The target is a MerR family transcriptional regulator from Lactobacillaceae.

Target sequence: MLTVKKVAQKLNLTEYTVRYYTNLGLVPTVKRNSQNERIFDHDALEWLRGCKMLRSTGMSIKQIKQYVDLCKMGTDSINERFQMIKDERDLAIQRVTEAQRNLQFLNEKVNIYKQAIDNHDDVDPLNPNEH

Starting minibinder sequence: MTAVEMMDALFEAVLNSDDMEEAVKEVVDKFTDEEKEKLLKDIDENVDEDDAFIRNMFIAIAKELGNDELLEKLESN

Backbone model:
């Protein structure tokens, strides 16, 4: 059983984020000790890790709460949960595609500058006033 | 109440409301002056929090309690 501080350190979250997620009901298995402090077992850690990962995909906190509430329903909600995750996957694909395009652009510019430097060019290749 | 218990009450109220500032006011109005000072100290110790919802709630609390110094710290990020 881990405290909020130790869980936050383990998952690289702030203690406030851990408390926020538990107050939202995103960690349905969280418990409290006799001093009313939150304590986290393995299942609670996996719920938090899942929330962190969903957050990193760009899901809003509201969407994550909806997803967790659907998970509590069991198999009755599996199609709706699938659609939520598929939509996030499709957005992630778009982000990867754009990042790859941006990388290709920068690689081309790096190569242009390398050629100018290696050849001691007198003309700035990326200055539109110099042809 | 401890700062943790007060913040838990604030989270509950804010998450169940369409108006964050009204929800904060209703909860904070029930706190003693000593409790309000504890709450402000706790927020001041956590001004580097980067979650937008949490920051907005901290800002609403600082506004309600009239702590302009803390509000400036929160809004400068």
């Amino acid at each position: 059983m881990l405290t909020v501080k130790k869980v936050a350190q383990k998952l690289n979250l702030t203690e406030y984020t851990v408390r926020y997620y538990t107050n939202l009901g995103l960690v349905p298995t969280v418990k409290r000790n006799s001093q009313n402090e939150r304590i986290f077992d393995h299942d609670a850690l996996e719920w938090l890790r899942g929330c962190k990962m969903l957050r990193s995909t760009g899901m809003s906190i509201k969407q994550i709460k909806q997803y967790v509430d659907l998970c509590k329903m069991g198999t009755d909600s599996i199609n709706e949960r699938f659609q939520m995750i598929k939509d996030e996957r499709d957005l992630a694909i778009q982000r990867v595609t754009e990042a790859q395009r941006n990388l290709q652009f920068l690689n081309e510019k790096v190569n242009i500058y390398k050629q100018a430097i290696d050849n001691h060019d007198d003309v700035d290749p990326l200055n539109p006033n110099e042809h | 109440m401890t700062a943790v218990e007060m913040m838990d009450a604030l989270f509950e109220a804010v998450l169940n409301s369409d108006d964050m500032e009204e929800a904060v006011k209703e909860v904070v109005d029930k706190f003693t002056d000593e409790e309000k000072e504890k709450l402000l100290k706790d927020i001041d110790e956590n001004v580097d929090e980067d979650d937008a919802f949490i920051r907005n709630m901290f800002i609403a609390i600082a506004k309600e309690l009239g702590n302009d110094e803390l509000l400036e710290k929160l809004e400068s990020n």

All structures and binding effects described here were computed, and none was measured.

## Round 1: Position 12

The edit E12D shortened Glu12, a residue in the binder's first helix with no lasting target contact. Computed binding was essentially unchanged, and the starting design remained the baseline. Asp12 only grazed target Asn23, suggesting that this position mattered little.

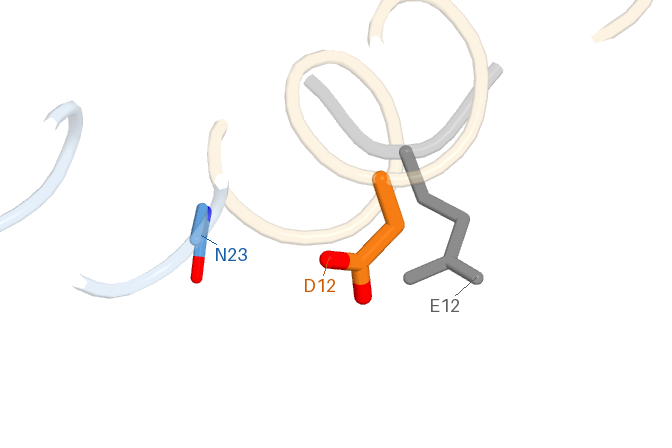
E12D beside target Asn23, with the old side chain in gray, the new one in orange and target residues in blue. In every panel, a dashed line is a polar contact in that particular model; the text goes by what most predictions agree on, which may be fewer bonds.

## Round 2: Positions 7, 42 and 46

M7V, D42Y and N46F changed the binder's surroundings of target Tyr16. Met7 and Asn46 had packed against that ring, and Asp42 had hydrogen-bonded to it. The variant was predicted to bind worse and was dropped. The model could not place it reliably. The added aromatic rings may have crowded Tyr16, but no edit could be singled out.

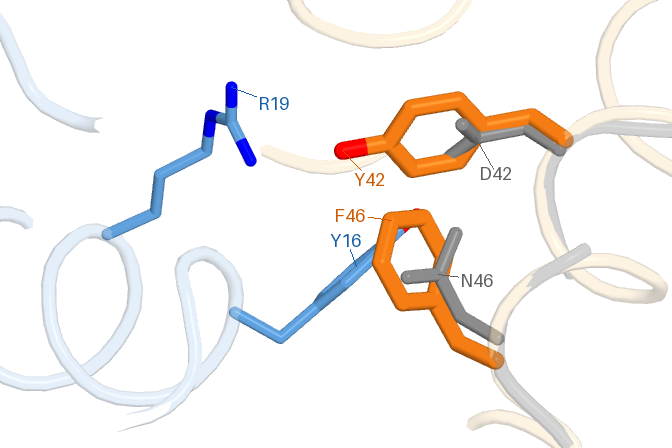
N46F and D42Y near target Tyr16 and Arg19, with the variant laid onto the earlier design's pose.

## Round 3: Position 53

F53D put a carboxylate in place of a helix 4 ring that had rested against target Tyr20. Computed binding went up, and this became the baseline. Asp53 still met Tyr20, while also touching target Ile61 and forming a salt bridge with Arg55. Binder Asp51 gained a hydrogen bond to target Tyr21. With an arginine nearby, this patch probably suited an acid better than a large hydrophobic group.

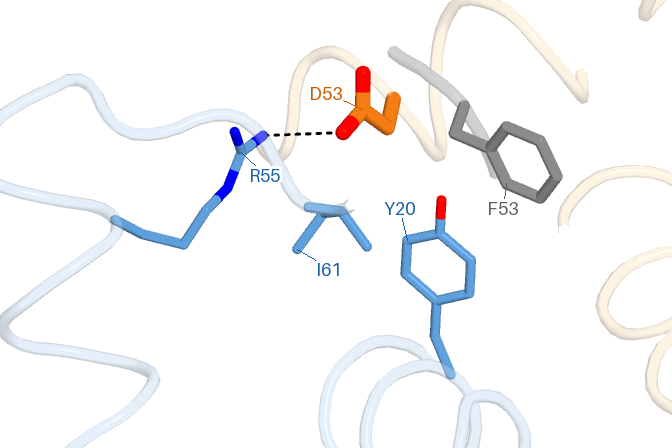
F53D with target Tyr20, Arg55 and Ile61.

## Round 4: Positions 4, 51 and 54

V4G, D51E and I54V came together. In helix 1, Val4 had leaned on target Arg19. The loop residue Asp51 had bonded to target Tyr21 and Arg55, and Ile54 in helix 4 had packed against Tyr16, Thr17 and Tyr20. The variant was predicted to bind far better, and all three edits entered the baseline.

Glu51 kept the polar bonds and added packing against Thr17, Tyr20 and Tyr21, while Val54 retained Tyr16 and Tyr20. Gly4 made little contact, but binder Asp8 now paired with Arg19. Binder Asp53 left Ile61 and hydrogen-bonded to Tyr20. Trimming two side chains while lengthening the acid may have improved the fit, though the credit could not be divided.

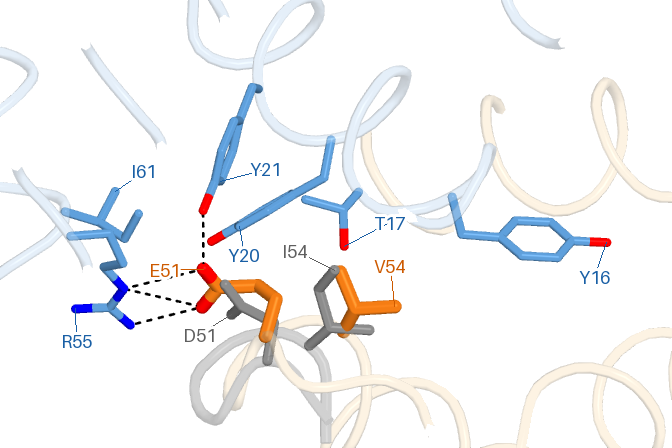
D51E and I54V among target Tyr16, Thr17, Tyr20, Tyr21, Arg55 and Ile61.

## Round 5: Positions 3, 4 and 49

The next edits were A3M, G4I and E49Q. Binder Ala3 and Gly4 had both skimmed target Tyr16, and Gly4 also Arg19, while Glu49 in the loop had hydrogen-bonded to target Thr14 and Thr17. By the model, the variant was much less likely to bind, so the baseline stood. Met3 added little, Ile4 pressed against Arg19, and binder Asp8 lost its salt bridge to that arginine. Gln49 bonded to Thr14 but not Thr17. Either lost bond could have contributed.

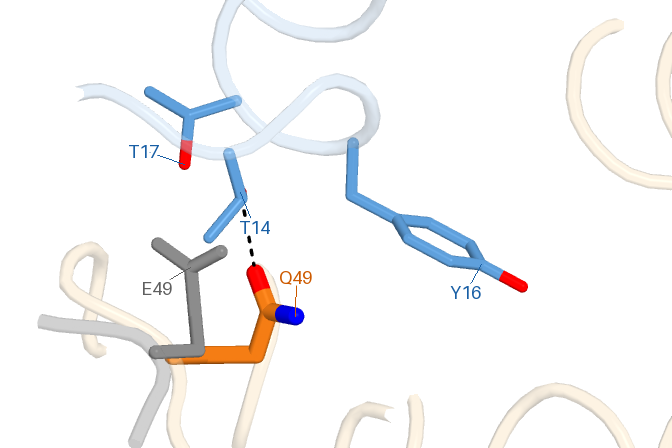
E49Q with target Thr14, Tyr16 and Thr17.

## Round 6: Position 53

D53T removed the binder carboxylate that lay against target Tyr20 and hydrogen-bonded to it. Computed binding fell steeply, and Asp53 was kept. The binder settled in a different position, with Thr53 against target Tyr16 and binder Asp42 no longer bonded to that ring. Since aspartate had outperformed both phenylalanine and threonine, its charge and bonding probably mattered more than small size alone.

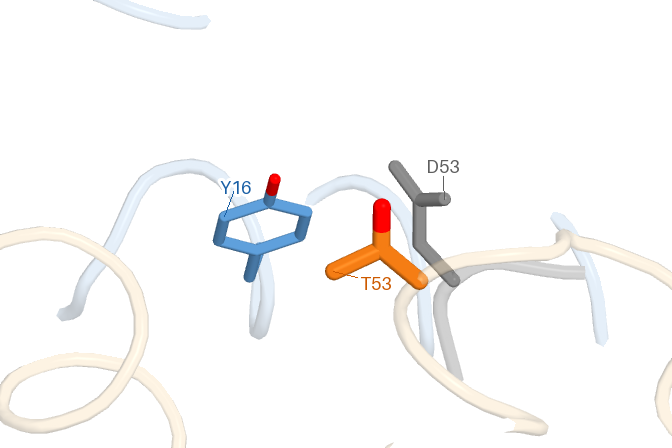
D53T and target Tyr16, with the old binder laid onto the new pose.

## Round 7: Positions 8, 15 and 58

This round combined D8I, L15S and F58W. Binder Asp8 had formed salt bridges with target Arg19 and Arg38 and a hydrogen bond with Asn23. Leu15 had covered target Asn23 and Leu24, and Phe58 had met Tyr16. The edits were expected to reduce affinity greatly and were discarded. No dependable complex emerged. Isoleucine could not pair with arginines, serine offered little hydrophobic surface and tryptophan needed more room, so any of them might have been responsible.

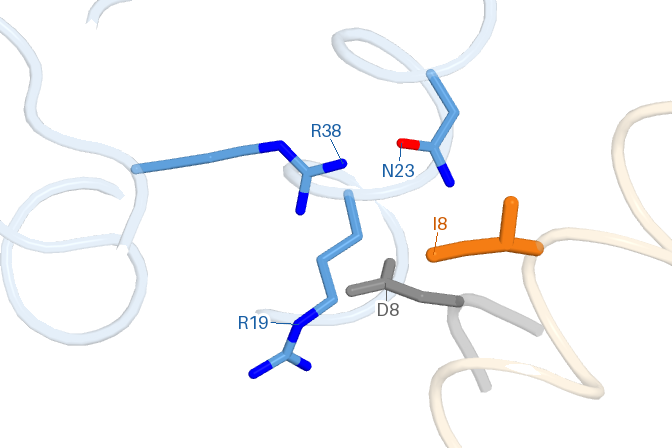
D8I with target Arg19, Asn23 and Arg38.

## Round 8: Position 49

E49G removed the binder side chain that bonded to target Thr14 and Thr17. The design was predicted to bind far worse, and Glu49 stayed. Gly49 merely brushed Thr14. This lone edit suggested that the bonds to the threonines were important, although glycine might also have loosened the loop.

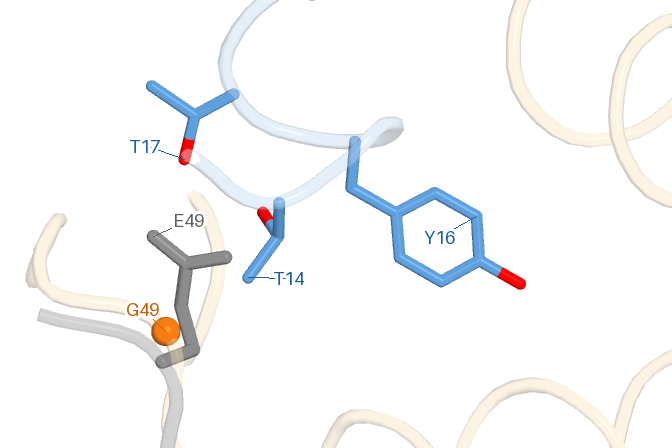
E49G near target Thr14, Tyr16 and Thr17.

## Round 9: Positions 5, 8 and 49

E5Y, D8R and E49M replaced three binder acids. Glu5 had been at the fringe of target Arg19, Asp8 had engaged Arg19, Arg38 and Asn23, and Glu49 had held Thr14 and Thr17. Computed binding went down sharply, and none was retained. Tyr5 found no stable partner, Arg8 simply rested on Asn23, and Met49 lay against target Tyr16. Charge repulsion at position 8 and the lost threonine bonds were both plausible causes.

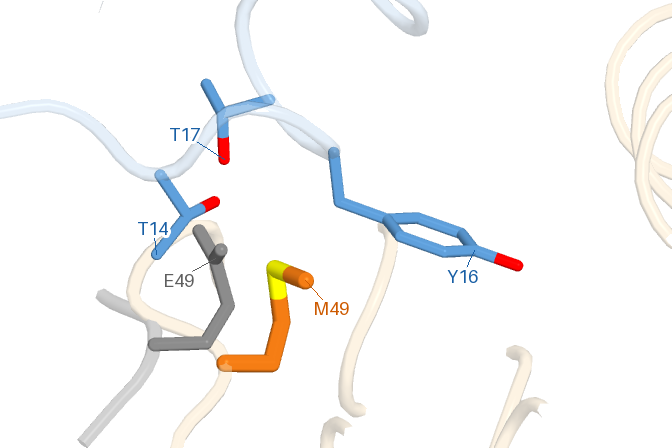
E49M near target Thr14, Tyr16 and Thr17.

## Round 10: Positions 8, 46 and 51

D8Q, N46I and E51W were made together. They altered the binder's acid facing target Arg19 and Arg38, its asparagine against Tyr16, and its glutamate bonded to Tyr21 and Arg55. The model rated the variant far less likely to bind, leaving the baseline in place. Its placement was too uncertain to assign contacts. Losing acids opposite arginines at both ends of the interface may have been costly.

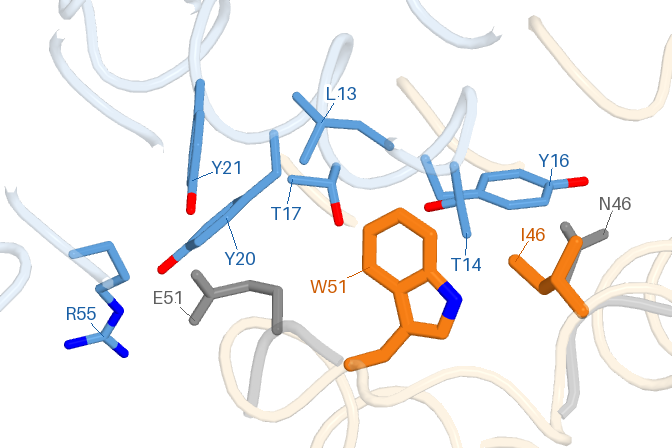
E51W and N46I near target Tyr16, Tyr20, Tyr21 and Arg55, with the variant laid onto the earlier design's pose.

## Round 11: Position 49

E49S offered target Thr14 and Thr17 a short hydroxyl side chain in place of the binder carboxylate that had bonded to them. The edit was expected to reduce affinity substantially and was set aside. Ser49 made only glancing contact with either threonine. Polarity alone seemed insufficient without the reach or charge of an acid.

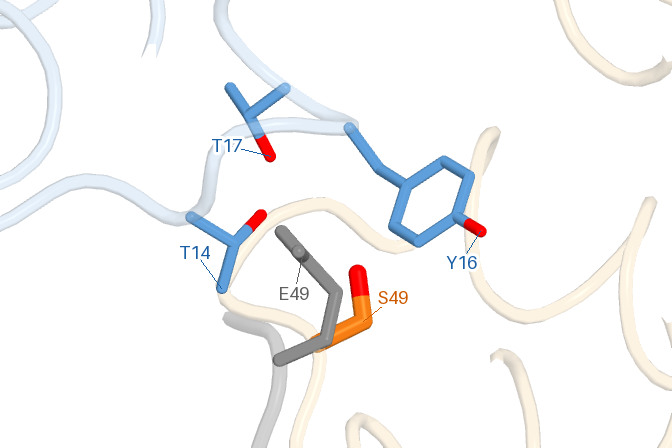
E49S near target Thr14, Tyr16 and Thr17.

## Round 12: Position 7

M7F exchanged the binder's flexible methionine against target Tyr16 for a rigid ring. The variant was predicted to bind worse, so Met7 remained. Phe7 still packed against Tyr16, but binder Asp42 no longer did. Methionine may have adapted better to this crowded spot, though the contacts gave no clear explanation.

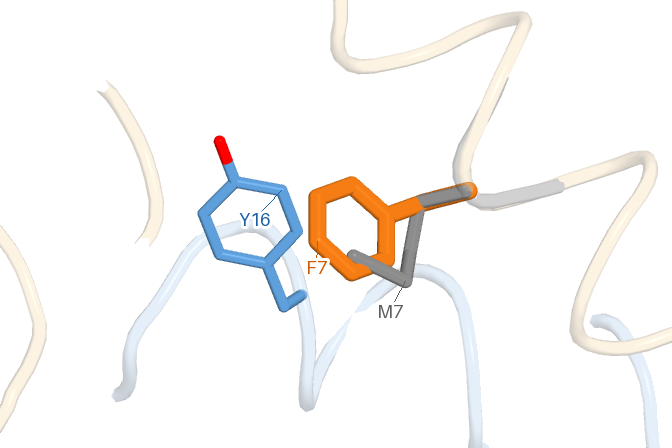
M7F beside target Tyr16.

## Round 13: Position 4

G4D added an acid where the binder had only skimmed target Tyr16 and Arg19. Computed binding dropped a long way, and Gly4 was kept. Asp4 did form a salt bridge with Arg19, but binder Asp8 lost its own. Valine and isoleucine at position 4 had also coincided with the absence of that Asp8 bridge, suggesting that a side chain here interfered with a more useful pairing.

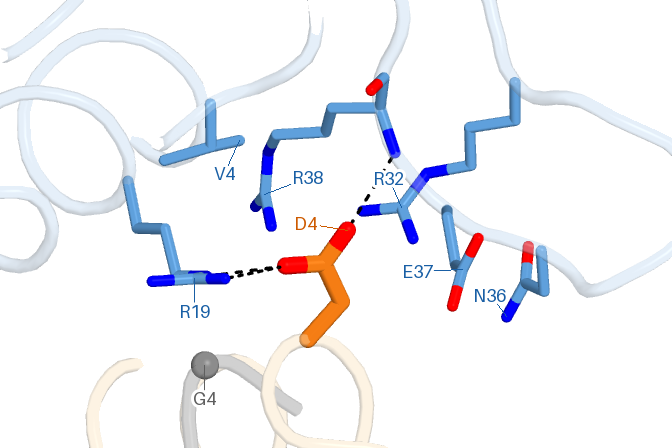
G4D near target Arg19, Arg32 and Arg38, with the old binder laid onto the new pose.

## Round 14: Position 51

E51R reversed the charge of the binder residue that bonded to target Tyr21 and Arg55 and packed against Thr17 and Tyr20. By the model, binding became much less likely, and the edit was rejected. No reliable arrangement was found. The new arginine would have forfeited the salt bridge and probably repelled Arg55.

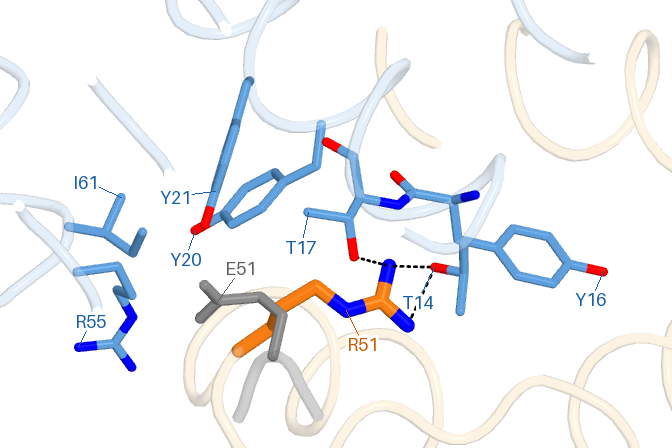
E51R near target Thr17, Tyr20, Tyr21 and Arg55.

## Round 15: Position 11

F11L replaced a helix 1 ring lying against target Tyr20 with an aliphatic side chain. The variant was predicted to bind about as well as the baseline, which kept Phe11. Leu11 touched both Tyr20 and Arg19, while binder Asp8 lost its hydrogen bond to target Asn23. Hydrophobic cover apparently sufficed here without an aromatic ring.

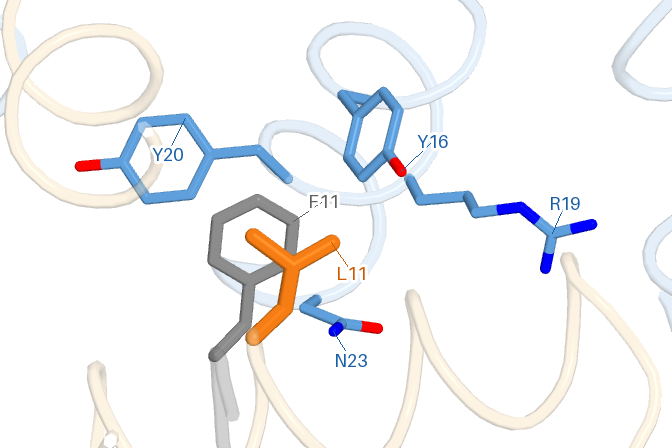
F11L with target Tyr16, Arg19, Tyr20 and Asn23.

## Round 16: Position 51

E51L put a hydrophobic group where the binder's glutamate had lain along target Thr17, Tyr20 and Tyr21 and paired with Arg55. It was expected to reduce affinity severely and was not carried forward. Again the model could not settle on a complex. Leucine carried no repelling charge, so this result and that of E51R together pointed to a need for the carboxylate itself.

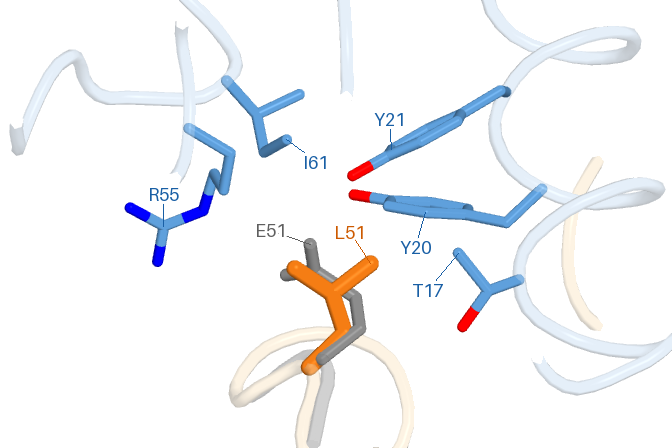
E51L near target Thr17, Tyr20, Tyr21 and Arg55.

## Round 17: Position 42

D42G removed a helix 3 side chain that had packed against target Tyr16 and hydrogen-bonded to it. The design was predicted to bind better and became the baseline. Gly42 hardly touched Tyr16, and no new contact explained the gain. Possibly the cost of crowding the ring or partly burying a charge had outweighed the hydrogen bond.

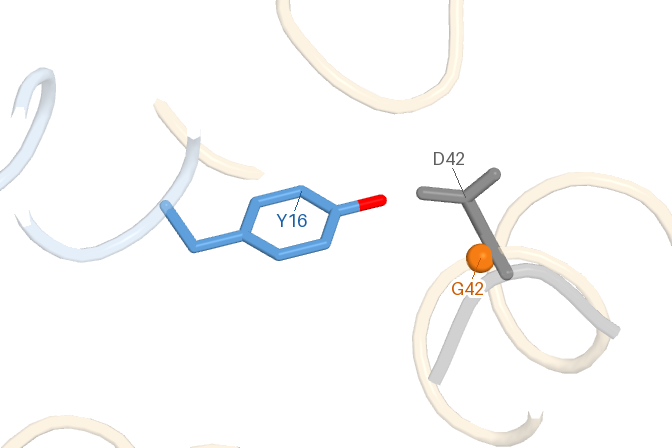
D42G beside target Tyr16.

## Round 18: Positions 15, 49 and 51

L15F enlarged the binder residue against target Asn23 and Leu24, while E49D and E51D shortened the acids bonded to Thr14 and Thr17 and to Tyr21 and Arg55, respectively. Computed binding went down, and the baseline was retained. Both aspartates preserved the polar bonds, but Asp51 no longer packed against Thr17 or Tyr20. Phe15 met only Leu24, and binder Val54 lost target Tyr16. Thinner packing was a likely cause, though no edit was isolated.

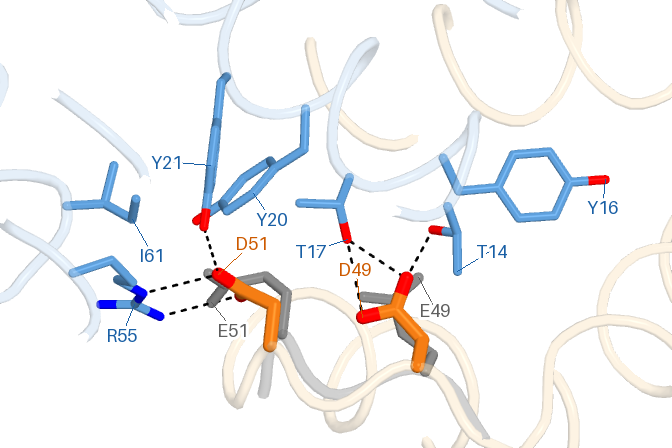
E51D and E49D with target Thr14, Tyr16, Thr17, Tyr20, Tyr21 and Arg55.

## What the predictions favored

The best design was the baseline from round 17, carrying V4G, D42G, D51E, F53D and I54V. It was predicted to bind far better than the starting design, with a confidently modelled interface.

Final sequence: MTAGEMMDALFEAVLNSDDMEEAVKEVVDKFTDEEKEKLLKGIDENVDEDEADVRNMFIAIAKELGNDELLEKLESN

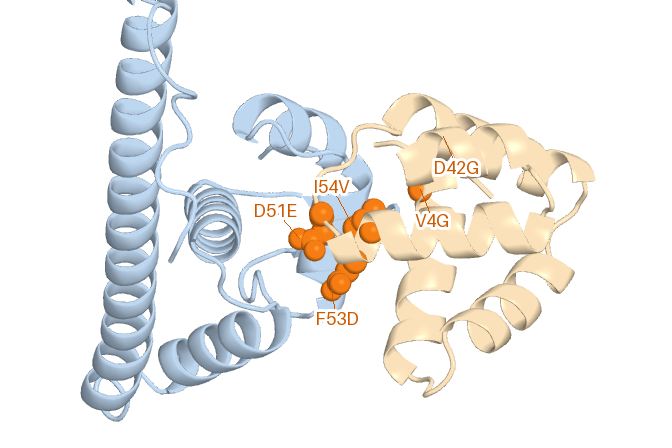
The whole final complex, with the target in pale blue, the binder in pale orange and side chains that differ from the start as orange spheres.

The predictions favored well-placed acids around a modestly sized hydrophobic patch. Single edits gave the clearest support to binder Glu49 against target Thr14 and Thr17, Glu51 against Tyr21 and Arg55, and Asp53 against Tyr20. Binder Asp8, facing Arg19, Arg38 and Asn23, also appeared valuable, although it was never edited alone.

Target Tyr16 was enclosed by binder Met7, Asn46, Val54 and Phe58. Target Tyr20 accepted phenylalanine or leucine at binder position 11, and binder Leu15 covered Asn23 and Leu24. Glycine was favored at binder positions 4 and 42, and in the final model the Gly4 backbone hydrogen-bonded to target Arg19.

The changes to avoid, by these predictions, were neutralizing or reversing the interface acids, adding aromatic bulk around Tyr16, and placing a side chain at position 4, even one that made a salt bridge of its own.